Researcher: Which surface does this minibinder cover on the MTH938/NDUFAF3 family protein from Candidatus Legionella polyplacis?

The target is: MHINLEYCQKHSIQSYGSNFIKINSVIYKKSLIVNNNTIISNWKVKSIYDINKNNIKPLILHKANIILIGSNNIQISYLNKLKKFFTKKTAIECMSISSACKVFNILLCENRYVSIGIIL

The starting binder is: GEKEHYDFKEEYKSLKSPEQAKKFKKKVRKTLDEVFEEARERRKKNGEDDEFMEDLLKRIEKIFQEFLKRIEKRIEELEKKKQ

A model of the two together, with the target as the first chain:
């Protein structure tokens, strides 16, 4: 019997490079969303300016109280405009890809519901 | 090329000595410091109201401190086994 390892294991991020993310020994070269149970490997976002009410949904449909956006091109003014898509109980933060991945992994270690969008 | 490995959950599960655990604790502390320094630099650069970000950073810090306490307890356990 085969168990879906992605579903049964939390998705910690193993490594990253300038244009890739490695999760469960699989390399992702395009923007993606990762949460405790799922990976969405074809997130059509190349910058914070591409985020809109439709493509942000996979980040917010999860039970996560903490939403991370990892980007090496941080546009804080546009991030503030995205806050309208979130409730007061949901916190969103943009940081470097390195910092976002590290924070994501710690939150997973502490069994917290978290969602991360990584812009590559 | 692979630039950084940071699977903290795997690393925590593999701790077998007090020395490894102390080193890991420093790594986690350094990560928290880097996140906060990055946020401070961003605030200086943009001059923006940080109320929303401050609340999130406080939540992240609380979780990191809980993890640091768990690592400290693990250090104590490993030190007892060594004796």
């Amino acid at each position: 019997m085969h168990i879906n390892l992605e579903y049964c294991q939390k998705h910690s991020i193993q490594s990253y490079g300038s244009n890739f993310i490695k999760i469960n020994s699989v390399i992702y070269k395009k923007s993606l969303i990762v949460n405790n149970n799922t990976i969405i490997s074809n997130w059509k976002v190349k910058s914070i300016y591409d985020i809109n009410k439709n493509n942000i949904k996979p980040l917010i449909l999860h039970k996560a109280n903490i939403i991370l956006i990892g980007s090496n091109n941080i546009q804080i003014s546009y991030l503030n405009k995205l806050k309208k898509f979130f409730t007061k109980k949901t916190a969103i933060e943009c940081m470097s890809i390195s910092s976002a991945c590290k924070v994501f992994n710690i939150l997973l270690c502490e069994n917290r519901y978290v969602s991360i969008g990584i812009i590559l | 090329g692979e630039k950084e490995h940071y699977d903290f959950k795997e690393e925590y599960k593999s701790l077998k000595s007090p020395e490894q655990a102390k080193k890991f604790k420093k790594k986690v502390r350094k990560t928290l410091d880097e996140v906060f320094e990055e946020a401070r630099e961003r605030r200086k650069k943009n001059g923006e109201d940080d109320e929303f970000m401050e609340d999130l950073l406080k939540r992240i810090e609380k979780i990191f401190q809980e993890f640091l306490k768990r690592i400290e307890k693990r250090i104590e356990e490993l030190e007892k086994k060594k004796q």

Modeller: Its helices cover the target helix running from S99 to E110 and the neighbouring strands, while its short opening strand pairs with the target around Y16. All structures and binding effects here are computed, not measured.

Researcher: What does the binder swap E66A do to the strength of the complex?

Modeller: Nothing notable is predicted. E66, on the binder's third helix, forms a salt bridge with target R112 but sits near the like charge of target E110. Alanine removes both attraction and repulsion, which may cancel. The starting design remains the incumbent, our best so far.

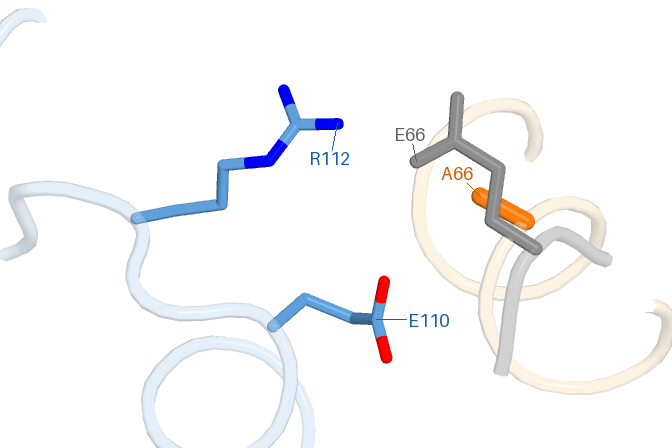
E66A beside target E110 and R112, with the old side chain gray, the new one orange and target residues blue. Here and below, any dashes link polar atoms that lie close in one sampled model; the text counts only contacts that most of the models share.

Researcher: Is E4R a neutral change as far as binding goes?

Modeller: Yes, neutral in the prediction, so E4 stays. This strand residue hydrogen-bonds to target Y16 and pairs with target K102, whereas arginine makes no lasting contact. The contacts don't explain why that loss is tolerated.

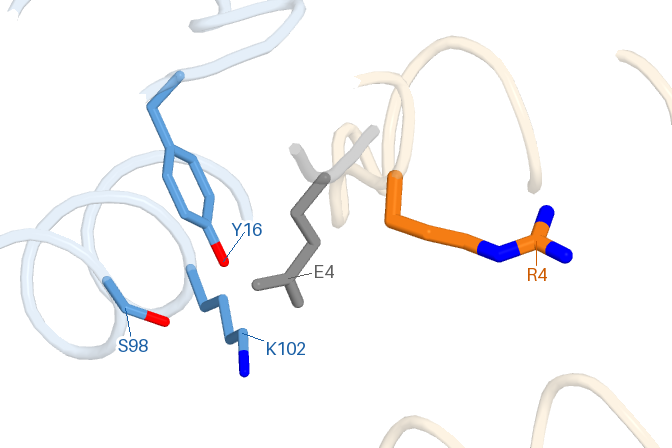
E4R with target Y16, S98 and K102.

Researcher: True or false: Y6V would boost the binder's affinity.

Modeller: True, predicted affinity rises, and this mutant becomes the incumbent. Just past the binder's strand, valine keeps the backbone hydrogen bonds to target Q14 and N105 and still rests against target I13, Y16 and K102. It gives up tyrosine's contacts with target S15 and C101, so a compact side chain may simply fit more comfortably.

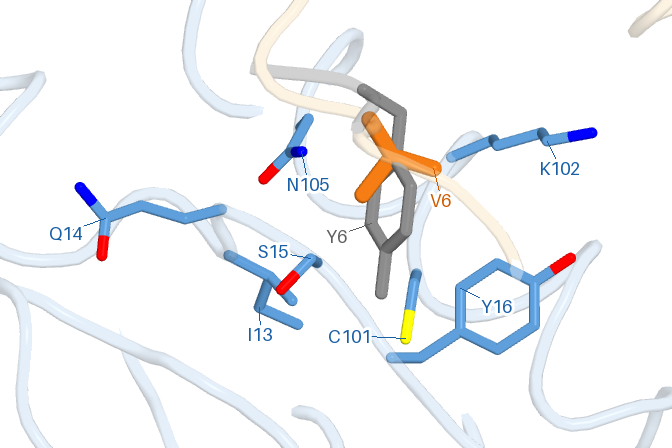
Y6V among target I13, Q14, Y16, K102 and N105.

Researcher: After E38D, how well does this binder bind?

Modeller: Less well, by prediction, so E38 stays. Both acids reach from the second helix to hydrogen-bond with target S96 and S99. Aspartate is one carbon shorter, so keeping those bonds may pull the helix into a poorer position.

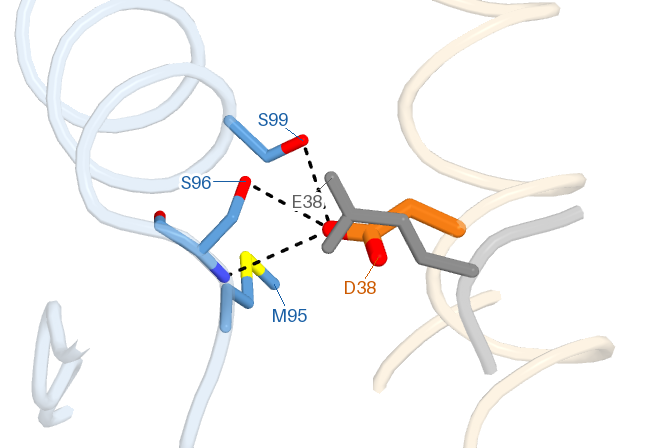
E38D with target M95, S96 and S99.

Researcher: What do F8H, E10L and F64N together do to the complex?

Modeller: They are predicted to weaken it greatly, leaving no reliable bound arrangement. In the incumbent, first-helix F8 and third-helix F64 share target I106 and touch target K102 and V103 respectively, while binder E10 has no steady partner there. Polar replacements probably spoil that greasy patch, though no swap is isolated.

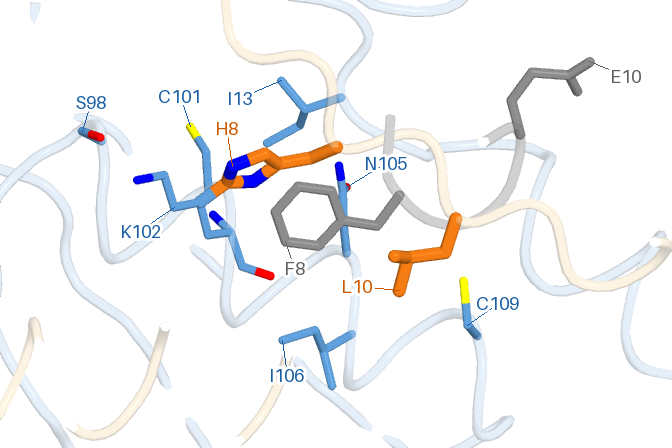
F8H and E10L near target K102, N105, I106 and C109.

Researcher: Is combining K9I, F52E and F67K neutral for binding?

Modeller: No, it's modelled as very detrimental. On the first helix, isoleucine keeps lysine's contact with target C109 and adds target C8 and S12. On the third, F52 lies against target N80 and K83, but glutamate only grazes the latter. F67K gains a salt bridge to target E110 while losing target I106 and C109. Lost aromatic packing plausibly outweighs the gains.

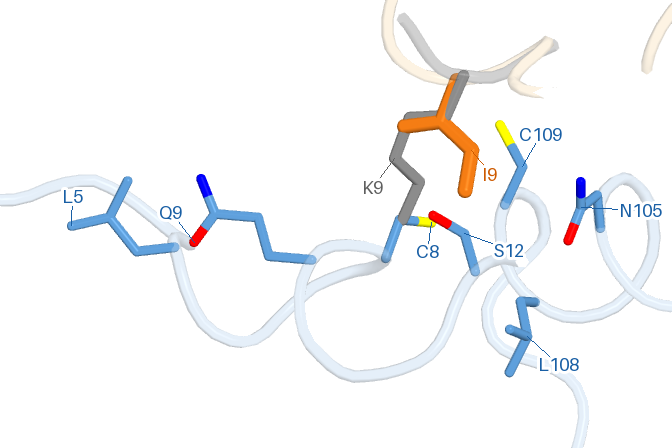
K9I with target C8, S12 and C109.

Researcher: True or false: R42Q would raise affinity.

Modeller: False; computed affinity stays level, and the incumbent stands. Glutamine keeps this second-helix position against target I74 but drops the salt bridge to target E93 and the hydrogen bond to target C94, suggesting those links add little.

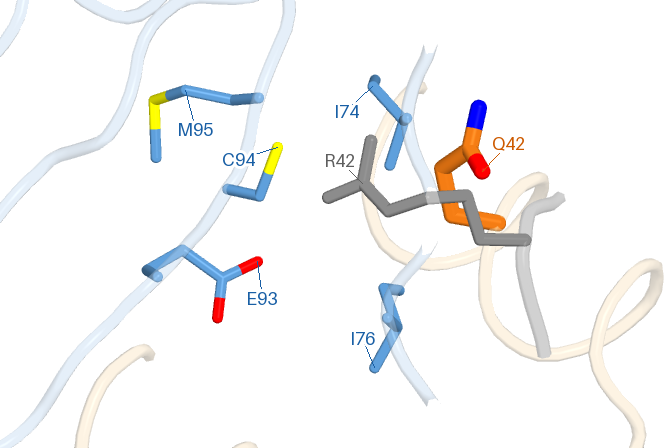
R42Q with target I74, E93 and C94.

Researcher: After G1N, K13Q and T31A, how well does it bind?

Modeller: Better, the prediction says, and all three carry forward. The binder's first residue only skims the target either way, K13Q removes a first-helix salt bridge to target E6, and second-helix A31 touches target K102 as threonine does. Elsewhere, binder H5 gains a hydrogen bond to target Q14, and binder V35 meets target S99. No single swap can take the credit.

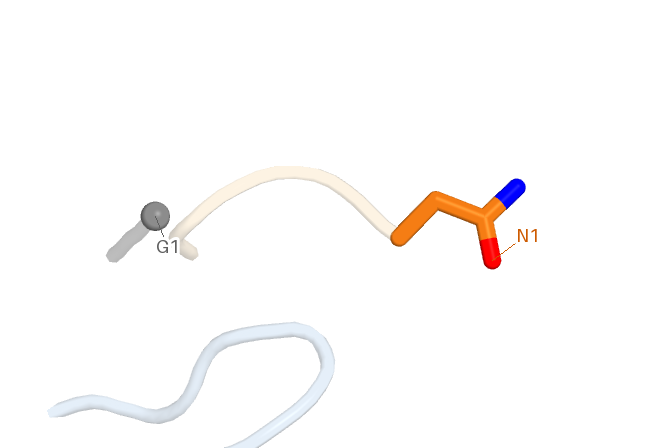
G1N, with the old binder laid onto the new pose and no target residue close enough to draw.

Researcher: What do A31E, E34G and L56E do to the strength of the complex?

Modeller: They weaken it sharply in the model. On the second helix, E31 gains a salt bridge to target K102 as G34 loses one. Third-helix L56 nestles against target I66, A91 and E93; glutamate instead pairs with target K83 and brings its charge near target E93. Repulsion, lost packing and a helix loosened by glycine could all contribute.

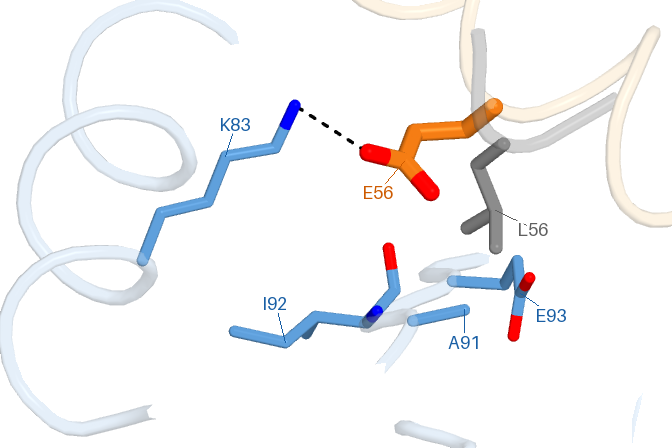
L56E with target K83, A91 and E93, the old binder laid onto the new pose.

Researcher: Is the mutant with E38T, R42W and I63M neutral?

Modeller: No, it's predicted to be far worse, with no dependable placement on the target. That puts at risk E38's bonds to the target serines, R42's links to target E93 and C94, and I63's packing around target L107. Short threonine and bulky tryptophan are plausible culprits, but the effects can't be separated.

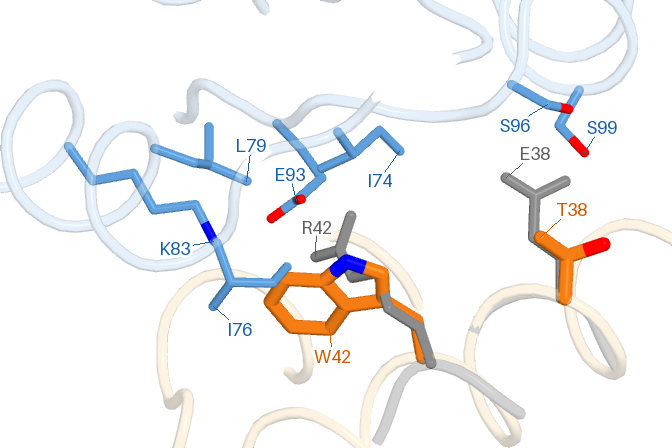
R42W and E38T near target I76, E93, S96 and S99, the mutant laid onto the earlier design's pose.

Researcher: True or false: I63P would boost affinity.

Modeller: True, modelled affinity goes up, giving a new incumbent. Proline keeps isoleucine's contacts with target L107 and E110 but leaves target R112. Binder F52 now reaches target M95 and binder D55 pairs with target K83, while binder R42 loses its salt bridge. Proline usually disrupts helices; here it may bend the third helix into a better fit.

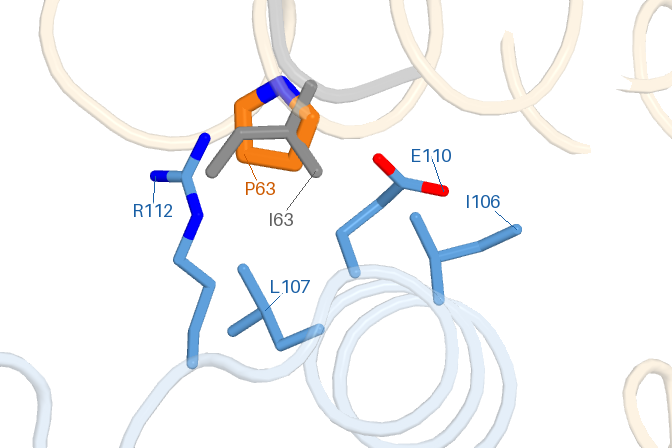
I63P with target L107, E110 and R112.

Researcher: After D7L, how well does the binder hold on?

Modeller: Far less well, according to the prediction. D7, in the loop before the first helix, hydrogen-bonds to target S12. Leucine leans on target S12 and Q14 but cannot make that bond, and binder V6 loses target K102. The aspartate may hold this loop in position.

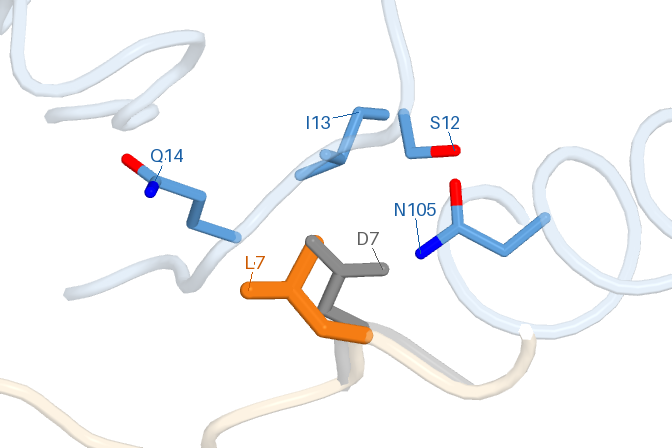
D7L with target S12, Q14 and N105.

Researcher: What do D7V, F64I and E66Q do to the complex?

Modeller: They are expected to weaken it greatly. Valine loses the bond to target S12, and isoleucine only brushes target I106, where phenylalanine covers both it and target V103. Glutamine turns the salt bridge with target R112 into a hydrogen bond. The first two losses echo earlier mutants and seem the likelier causes.

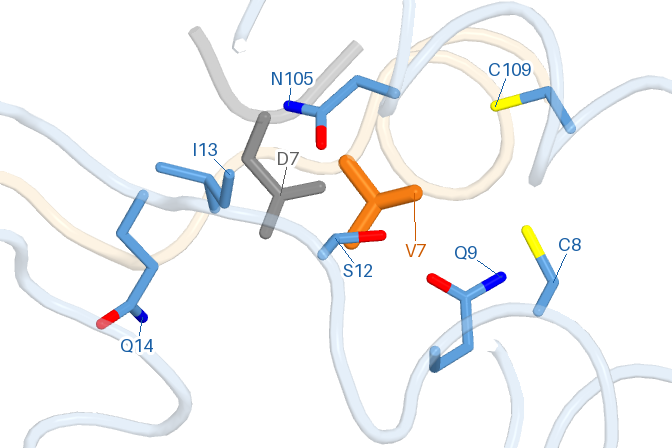
D7V near target S12, I13 and Q14.

Researcher: Are E38Y, P63T and F64Y neutral together?

Modeller: No, they're computed to be very harmful, and no trustworthy pose emerges. The incumbent's residues engage target S96 and S99, L107 and E110, and V103 and I106, respectively. Tyrosine might crowd the serine site or bury a hydroxyl in the greasy patch, but that is conjecture.

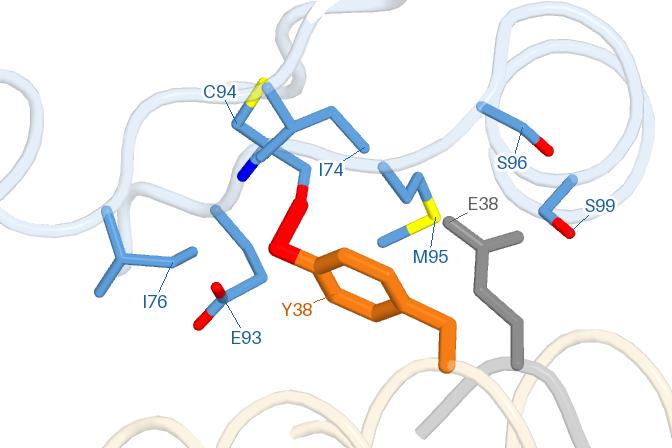
E38Y with target M95, S96 and S99.

Researcher: True or false: F52I would improve affinity.

Modeller: False; predicted affinity goes down. Early in the third helix, phenylalanine rests on target M95, whereas isoleucine only grazes target N80, K83 and E93. Binder D55 and D7 also lose their bonds to target K83 and S12. The ring's reach may help seat the binder.

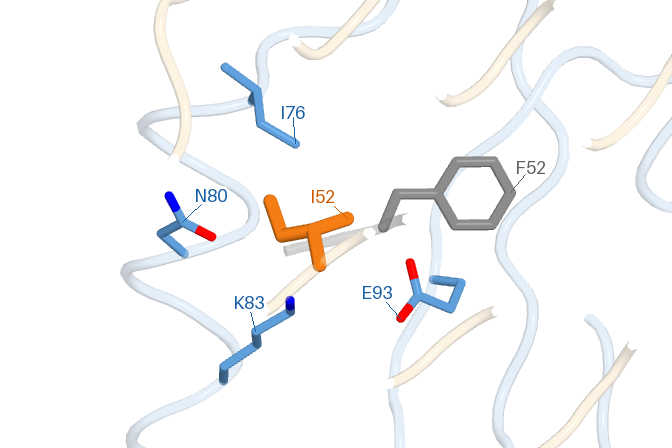
F52I with target N80, K83 and E93, the old binder laid onto the new pose.

Researcher: After V35Y, R59A and F67M, how well does it bind?

Modeller: Less well, as modelled. On the second helix, tyrosine keeps target V103 and trades target S99 for E93 and M95. On the third, alanine loses arginine's salt bridge to target E93 and most of its packing, while methionine keeps target I106 but loses C109 and E110. Those losses may outweigh anything tyrosine adds.

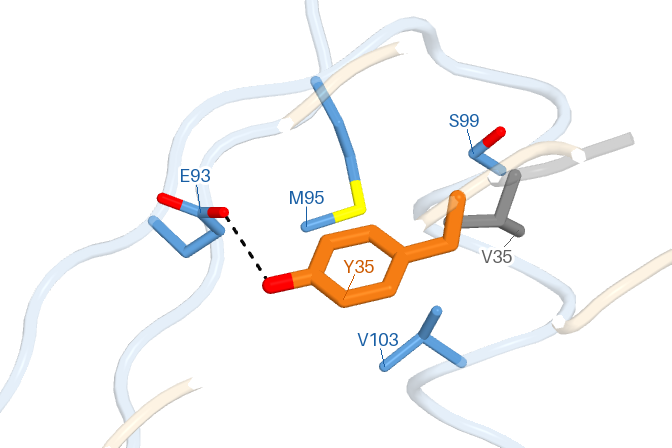
V35Y with target E93, M95, S99 and V103.

Researcher: Which design is best overall?

Modeller: The one carrying G1N, Y6V, K13Q, T31A and I63P, predicted to bind far better than the start, with a confidently modelled interface.

Its sequence is: NEKEHVDFKEEYQSLKSPEQAKKFKKKVRKALDEVFEEARERRKKNGEDDEFMEDLLKRIEKPFQEFLKRIEKRIEELEKKKQ

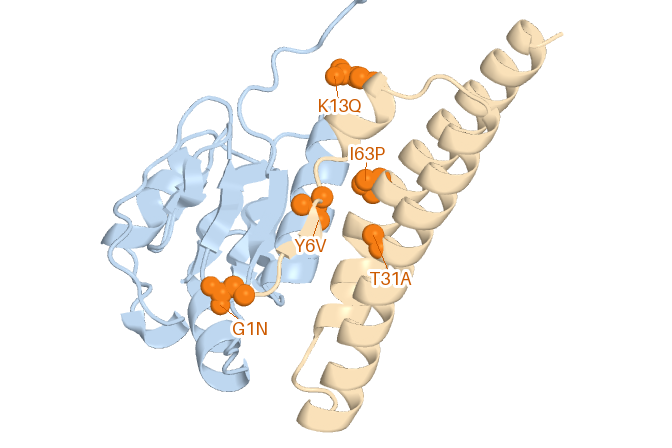
The final complex, with the target pale blue, the binder pale orange and side chains that differ from the start as orange spheres.

Researcher: What does this target want from a binder?

Modeller: The predictions favor a compact valine at binder position 6, with its backbone bonded to target Q14, and two acidic anchors: D7 for target S12, and E38, with its full reach, for target S96 and S99. They also favor phenylalanine at binder position 52, against target M95, and proline at 63, beside target L107. Binder F8, F64 and F67 surround target I106 and seem best kept as nonpolar rings, though that evidence comes only from combined swaps.

Salt bridges from binder positions 4, 42 and 66 each look dispensable. The predictions argue against a greasy residue at 7, a shorter acid at 38, and trading the interface phenylalanines for smaller or polar side chains.